Scientist: The surface this antibody Fv covers runs from a strand through a loop to a helix on a Streptomyces DUF7848 domain-containing protein.

The target sequence is: MTRSVLRFVTHRIRQHPDTDVTFEAECLNCDWTATPSTDGAAVDLDCMRHTGRTEHGGFRRVCTSFALVERAE

The starting antibody is: VH: EVQLVESGGGLVQPGGSLRLSCAASGFTFSEDHMSWVRQAPGKGLEWVSVIYITGSTRYADSVKGRFTISRHNSKNTLYLQMNSLRAEDTAVYYCARLYGYFDVWGQGTTVTVSS VL: DIVMTQSPSFLSASVGDRVTITCRASQGVNSKYFAWYQQKPGKAPKLLIYAASNLQSGVPSRFSGSGSGTEFTLTISSLQPEDFATYYCQQIYAGYLYTFGQGTKLEIK

Modelled complex:
């Protein structure tokens, strides 16, 4: 049985420098969405205001980031 | 009723400065994100800047480092400080409330940058 | 960078016509952050359709929106004289940038 020898090259992962971390939220009870932004606290405040107006308490929250994997050698 | 009224537009030379104001009424100003959107003569809409309810800000690349958005919540007023003005900054500047989308707009104030 | 391209840029149509305006994005966009605006000459824009297909309060039912991914459409089922305006699409993409299409000017024959 022939076995292949694999060469491993060290890699590093980081936030892609040309992108931001973004935040979104949507109500689970109606068609409302928070204003998407790079400010997660602002998105959460939007959700709390929506609850104050509607009594809807459930939200789907999404945090999106993009990564760059680079050869570290 | 919700209302936004811009002021402070005018004629200015390249390299000059101007401060725009936007007076808000009919809503709780401190609880809403606010933005500036501009429109060059005969051209489309271009987003300029946003200030979130947290006070954090974002800018279009075309104005970054030259323009500063700010707000004074107790005065219900949004500001745009424009420095190092260029001919391509000539536009009508709209104040807009950002509630998911730009749901309320002011009438605009005209900025003309020319020699 | 994302580019929003509207088609056509200029449209001439008669009262009663069905009109369709298309917005294409250079990358896939989230339909729940896609909007259409109407701007009449000398006036500020107003929000027409949000989340790709929802009519803003006070907007006549002859307006409708659809689409997802890279292609979105605005339809006016029976054109009225007051619909003479320029229409803009808009989306939010990564980095919270608020990108508008170049606009579609609708004129009545």
């Amino acid at each position: 049985m022939t076995r292949s020898v694999l060469r491993f090259v060290t890699h590093r992962i980081r936030q892609h420098p040309d992108t931001d971390v973004t935040f979104e939220a949507e109500c689970l009870n109606c068609d409302w969405t928070a204003t998407p932004s790079t400010d997660g606290a602002a998105v959460d405040l939007d959700c709390m205001r929506h609850t104050g107006r509607t009594e809807h308490g459930g939200f789907r929250r999404v945090c999106t980031s993009f990564a760059l994997v680079e050869r570290a050698e | 009723e919700v209302q936004l009224v811009e002021s402070g537009g005018g004629l200015v030379q390249p390299g000059g400065s101007l401060r725009l104001s936007c007076a808000a009424s009919g809503f709780t100003f401190s609880e809403d994100h606010m933005s500036w959107v501009r429109q060059a003569p005969g051209k489309g809409l271009e987003w300029v800047s946003v200030i979130y309810i947290t006070g954090s800000t974002r800018y279009a690349d075309s104005v970054k480092g030259r323009f500063t958005i700010s707000r004074h919540n107790s005065k219900n007023t949004l500001y745009l400080q424009m420095n190092s003005l260029r001919a391509e900054d000539t536009a009508v500047y709209y104040c807009a409330r950002l509630y998911g989308y730009f749901d309320v707009w002011g009438q605009g104030t005209t900025v003309t940058v020319s020699s | 960078d994302i580019v929003m391209t509207q088609s056509p840029s200029f449209l001439s149509a008669s009262v009663g016509d069905r009109v369709t305006i298309t917005c294409r994005a250079s990358q896939g966009v989230n339909s729940k952050y896609f909007a259409w605006y109407q701007q009449k000459p000398g006036k500020a824009p107003k929000l027409l359709i949000y989340a790709a297909s929802n009519l803003q309060s006070g907007v006549p039912s002859r307006f409708s929106g659809s689409g997802s991914g890279t292609e979105f459409t605005l339809t006016i089922s029976s054109l009225q004289p007051e619909d003479f305006a320029t229409y803009y699409c808009q989306q939010i993409y990564a980095g919270y940038l608020y990108t508008f299409g170049q606009g579609t000017k609708l004129e009545i024959k």

Colleague: All structures and binding effects here come from computed models, not measurements. Numbering is sequential along each chain. Antibody residues are marked heavy-chain or light-chain, and the rest are the target's.

Scientist: Heavy-chain Y52 rests against S37 and A42, and light-chain N54 grazes D31. So if I introduce heavy-chain Y52W and light-chain N54K, does binding go down?

Colleague: No, predicted binding goes up, making this the working design. Tryptophan additionally reaches T35 and D39, and lysine forms a salt bridge with D31. Either could outweigh the contacts lost at T38.

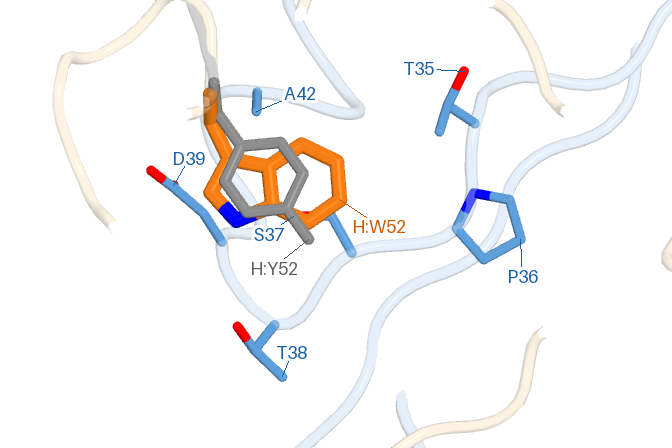
Heavy-chain Y52W (old gray, new orange) with target T35, S37, D39 and A42 (blue). Each close-up shows one of several predicted models, with close polar atoms joined by dashes; some don't hold up in repeat predictions, and the text doesn't count them.

Scientist: Heavy-chain Y99 hydrogen-bonds to W32 and R53. I'm worried Y99D might wreck binding. Should I be?

Colleague: No, it is predicted to enhance it, and joins the working design. Aspartate loses those bonds and only brushes T35, so contacts don't explain the gain.

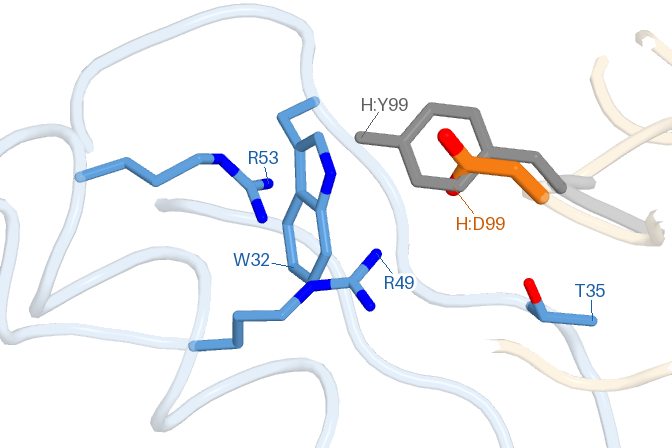
Heavy-chain Y99D with target W32, T35, R49 and R53.

Scientist: Heavy-chain L98 lies against T35. What's L98A likely to do to binding?

Colleague: Likely nothing, so leucine stays. Alanine scarcely reaches T35, but new hydrogen bonds elsewhere, to T35 and S37, may compensate.

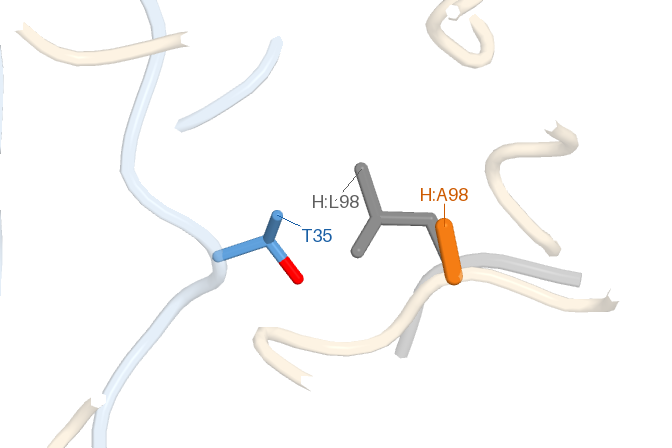
Heavy-chain L98A with target T35.

Scientist: Heavy-chain D32 pairs with R49, heavy-chain G100's backbone bonds to T35, and light-chain Y96 now lacks lasting contact. Would heavy-chain D32E and G100P with light-chain Y96G disrupt binding?

Colleague: No, they enhance modelled binding, and all enter the working design. Glutamate keeps the salt bridge, proline meets T35, and glycine makes no stable contact. Proline may stiffen its loop, but the credit can't be divided.

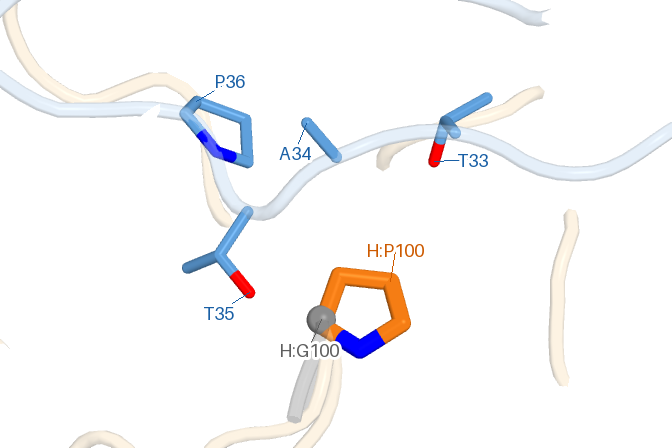
Heavy-chain G100P with target T33 through P36.

Scientist: Heavy-chain R58 pairs with D20 and touches T38. Would you expect R58P to loosen the hold?

Colleague: Yes, the predicted hold loosens. Both contacts vanish, probably because proline lacks arginine's charge and reach.

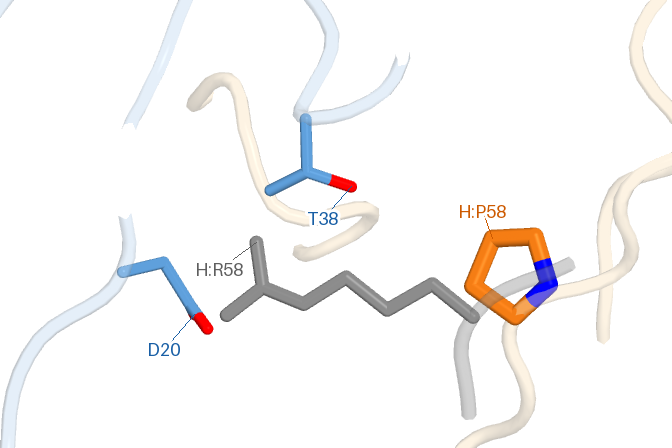
Heavy-chain R58P with target D20 and T38.

Scientist: Heavy-chain E32 pairs with R49, heavy-chain L98 touches T35, and light-chain Y93 touches E24. With heavy-chain E32Q and L98H plus light-chain Y93F, does binding go down?

Colleague: Yes, predicted binding drops. Neutral glutamine loses the salt bridge, while histidine only skims T35 and phenylalanine P36. Each loss could contribute.

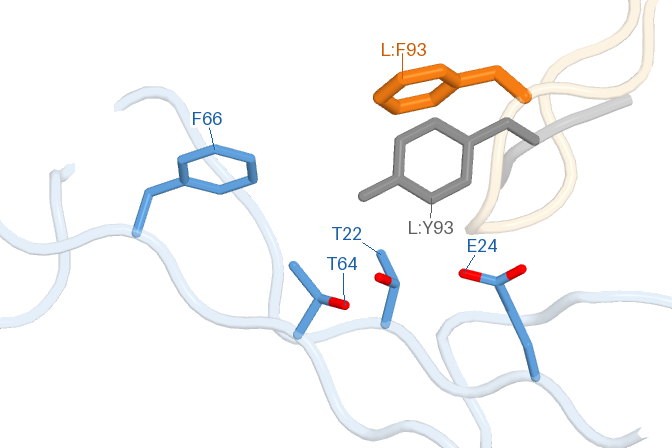
Light-chain Y93F with target T22, E24, T64 and F66.

Scientist: Heavy-chain P100 meets T35, and light-chain Y98 bonds to P36's backbone. Should I worry about heavy-chain P100M with light-chain Y98D?

Colleague: No, modelled binding is about the same, and the working design stands. Methionine spans T33 through P36 and makes a backbone bond to T35, perhaps offsetting the lost tyrosine bond.

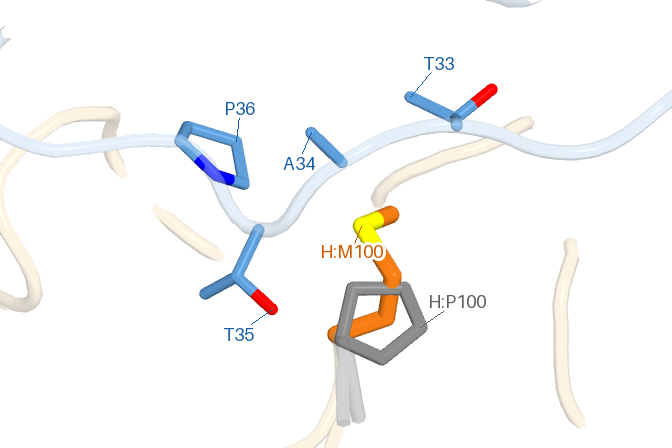
Heavy-chain P100M with target T33 through P36.

Scientist: Heavy-chain D99 grazes T35, while light-chain Y33 bonds to E24 and touches P36. What are heavy-chain D99L and light-chain Y33L likely to do?

Colleague: Greatly diminish predicted binding. The leucines retain the T35 and P36 contacts, but E24 is let go. Losing tyrosine's ring and hydroxyl may matter, as may losing aspartate's charge.

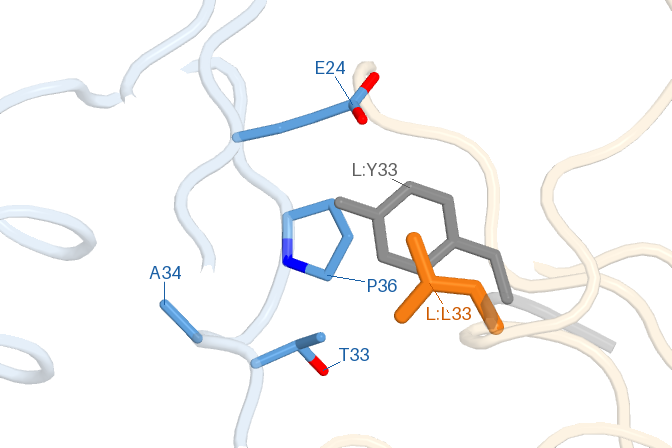
Light-chain Y33L with target E24, T33 and P36.

Scientist: Heavy-chain L98 and P100 touch T35, and light-chain G95 grazes T22. Would heavy-chain L98Y and P100N with light-chain G95D disrupt binding?

Colleague: Yes, computed binding suffers. Tyrosine still meets T35 and asparagine bonds to T33 and T35, but aspartate finds no partner and light-chain I92 leaves P36. Extra negative charge may suit this acidic surface poorly.

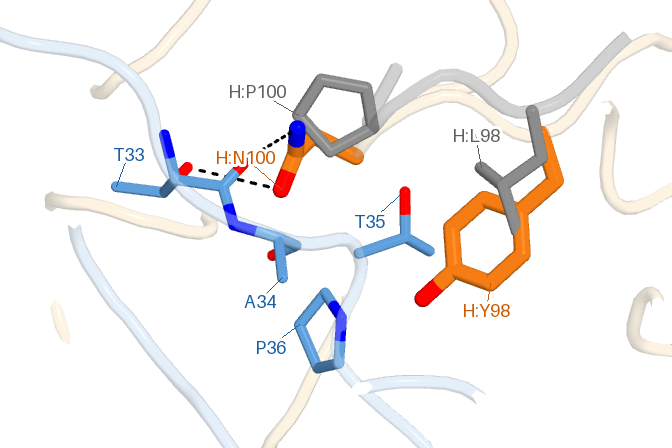
Heavy-chain P100N and L98Y with target T33 through P36.

Scientist: Heavy-chain I53 sits against L45, with heavy-chain D99 and P100 at T35. Would you expect I53Y, D99T and P100I to loosen the hold?

Colleague: Yes, it loosens in the model. Tyrosine adds D46 and R49, isoleucine covers T33 through T35, and threonine grazes T35. However, heavy-chain H33 loses its packing against D46, so the larger ring may crowd it.

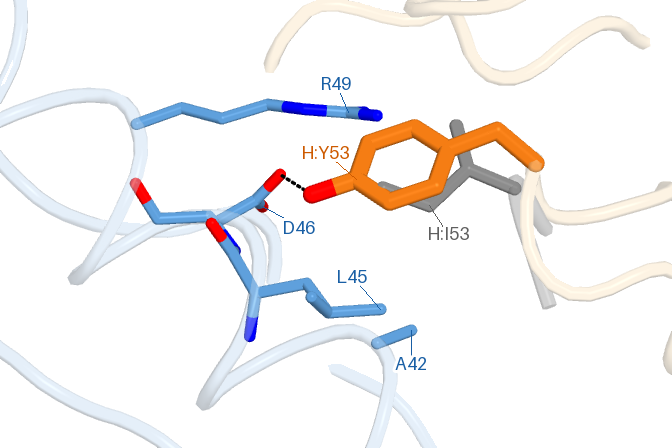
Heavy-chain I53Y with target L45, D46 and R49.

Scientist: Heavy-chain E32 pairs with R49, heavy-chain W52 bonds to S37 and touches A42, and heavy-chain P100 meets T35. If I revert them with E32D, W52Y and P100G, does binding go down?

Colleague: Yes, it is predicted to drop. Tyrosine keeps the packing and glycine's backbone bonds to T35, but the salt bridge and S37 bond disappear, plausibly explaining the decline.

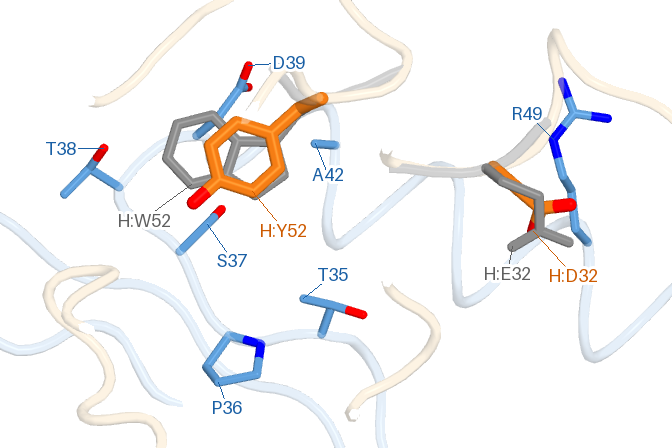
Heavy-chain W52Y and E32D with target S37, A42 and R49.

Scientist: Heavy-chain W52 contacts S37 and A42, heavy-chain L98 meets T35, and light-chain Y98 bonds to P36. Should heavy-chain W52Q and L98F with light-chain Y98N worry me?

Colleague: Yes, binding is predicted to worsen. Glutamine still reaches S37 and A42, and phenylalanine T35. The shorter asparagine loses P36, perhaps without enough compensation in this mutant.

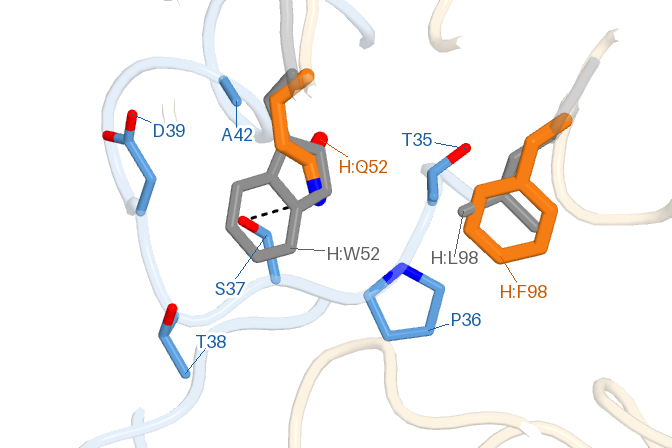
Heavy-chain W52Q and L98F with target T35, S37 and A42.

Scientist: Heavy-chain S56 hydrogen-bonds to D39. What's S56Y likely to do?

Colleague: Diminish binding, by the prediction. Tyrosine lies against T38 and D39 without that bond, and heavy-chain R58 leaves T38. Serine's short reach probably places its hydroxyl better.

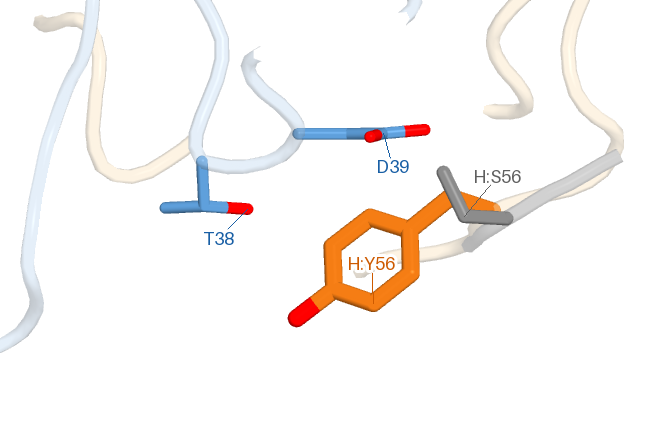
Heavy-chain S56Y with target T38 and D39.

Scientist: Heavy-chain W52 contacts S37 and A42, and heavy-chain P100 meets T35. Would W52L with P100L disrupt binding?

Colleague: No, predicted binding improves, and both join the working design. Heavy-chain L52 keeps A42, while heavy-chain L100 touches T33 and bonds to T35 through its backbone. Light-chain Y93 gains a bond to D20, and light-chain A94 a backbone bond to S37. Less bulk may let the light chain settle closer, though neither mutation is tested alone.

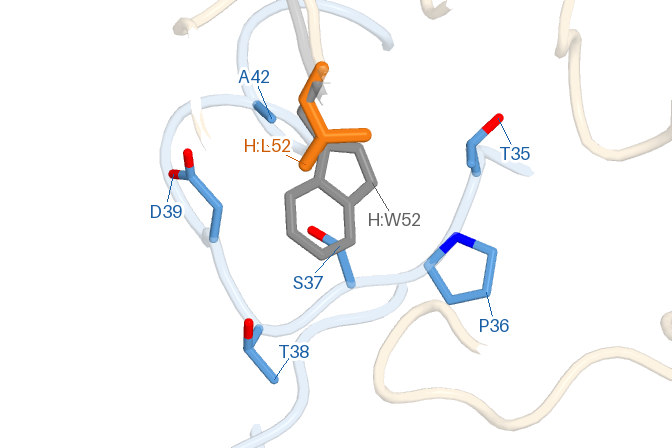
Heavy-chain W52L with target S37, D39 and A42.

Scientist: Heavy-chain H33 touches T35 and bonds to D46, while light-chain A94 touches E24 and bonds to S37. Would you expect heavy-chain H33Y with light-chain A94Y to loosen the hold?

Colleague: Yes, the modelled hold loosens sharply. Heavy-chain Y33 keeps only T35, and light-chain Y94 shifts to T22 and F66. The bonds to D46 and S37 go, as does light-chain Y93's to D20, suggesting the bigger rings fit badly.

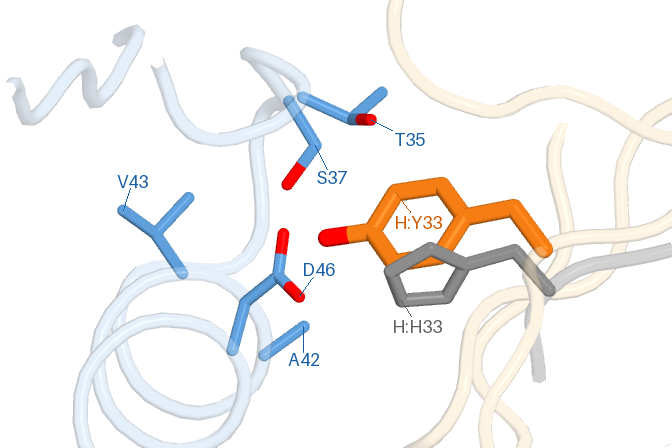
Heavy-chain H33Y with target T35, S37 and D46.

Scientist: Heavy-chain E32 pairs with R49, heavy-chain L100 contacts T33 and T35, and light-chain G96 skims P36 and S37. With heavy-chain E32D and L100G plus light-chain G96Y, does binding go down?

Colleague: Yes, predicted binding drops steeply. The salt bridge survives, but glycine loses T33. Tyrosine engages S37 and T38 while light-chain Y93 and A94 lose their bonds, so it may wedge that loop away.

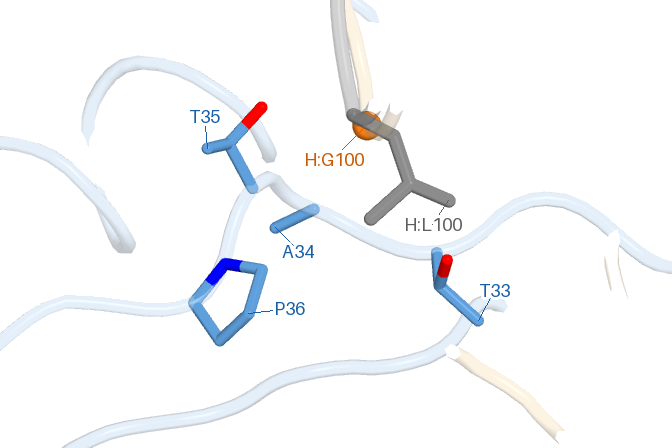
Heavy-chain L100G with target T33 through P36.

Scientist: Heavy-chain L52 touches A42, heavy-chain D99 grazes T35, and light-chain Y33 contacts E24, T33 and P36. Should I worry about heavy-chain L52K and D99A with light-chain Y33L?

Colleague: Yes, binding is predicted to worsen greatly. This mutant can't be placed reliably on the target, so contacts offer no explanation.

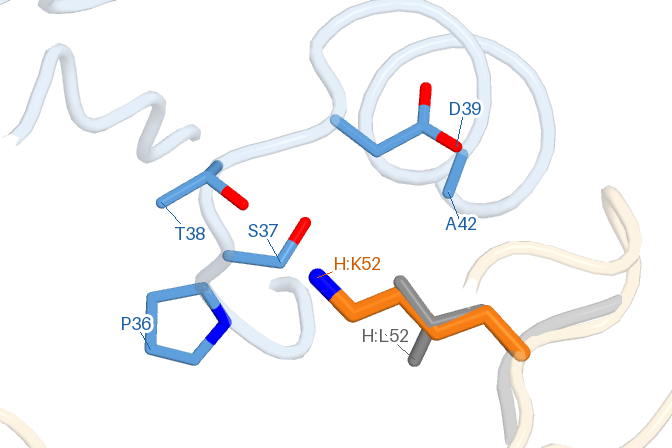
Heavy-chain L52K, overlaid on the earlier design's pose, with target S37, D39 and A42.

Scientist: Heavy-chain L52 touches A42, and light-chain K32 pairs with E26. What are heavy-chain L52I and light-chain K32Y likely to do?

Colleague: Severely diminish predicted binding. Isoleucine moves to S37, tyrosine merely brushes D31 and T33, and neighbors lose packing against D39, A41 and D46. Both the missing salt bridge and isoleucine's different branching could contribute.

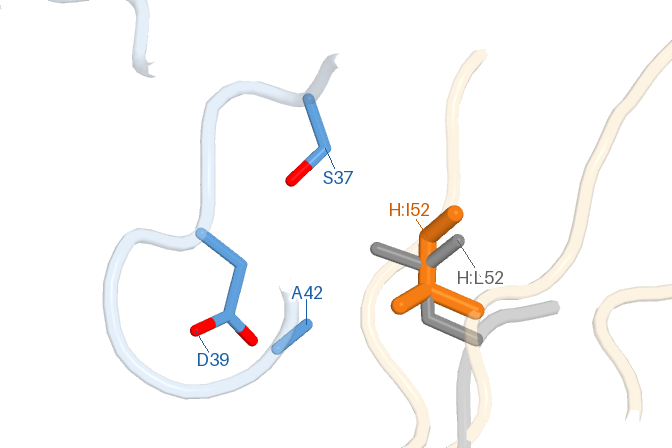
Heavy-chain L52I with target S37, D39 and A42.

Scientist: Which design comes out best?

Colleague: The one carrying heavy-chain D32E, Y52L, Y99D and G100L with light-chain N54K and Y96G. Its interface is confidently modelled, and its predicted binding is far better than at the start.

Its sequence is: VH: EVQLVESGGGLVQPGGSLRLSCAASGFTFSEEHMSWVRQAPGKGLEWVSVILITGSTRYADSVKGRFTISRHNSKNTLYLQMNSLRAEDTAVYYCARLDLYFDVWGQGTTVTVSS VL: DIVMTQSPSFLSASVGDRVTITCRASQGVNSKYFAWYQQKPGKAPKLLIYAASKLQSGVPSRFSGSGSGTEFTLTISSLQPEDFATYYCQQIYAGGLYTFGQGTKLEIK

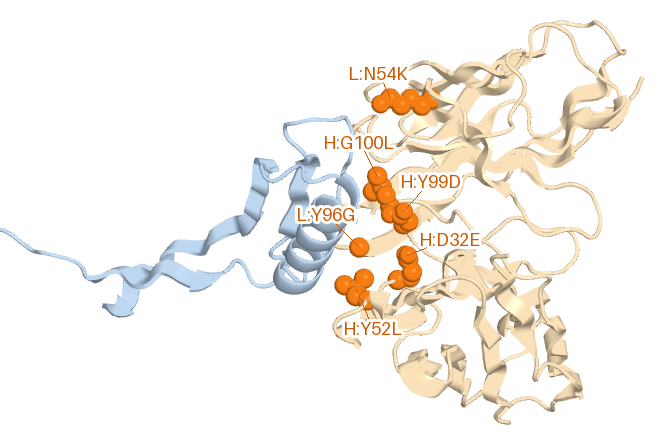
The final complex, with target pale blue, antibody pale orange and changed side chains as orange spheres.

Scientist: So what does this target want from a binder?

Colleague: The predictions favor complementary charges: heavy-chain R58 at D20, light-chain K32 at E26, light-chain K54 at D31, and heavy-chain E31 and E32 at R49. They also favor well-placed hydrogen-bond donors: heavy-chain H33 for D46, heavy-chain T54 and S56 for D39, and light-chain Y33 for E24.

For packing, they prefer medium-sized aliphatic side chains, with heavy-chain L52, I53 and L100 against A42, L45 and T33 respectively. Small light-chain A94 and G96 seem to suit the loop around S37, and heavy-chain D99 beats tyrosine for unclear reasons.

Many of these preferences rest on combined mutations. Still, the predictions argue against removing charge partners or adding bulky rings that gain contacts at the expense of existing ones.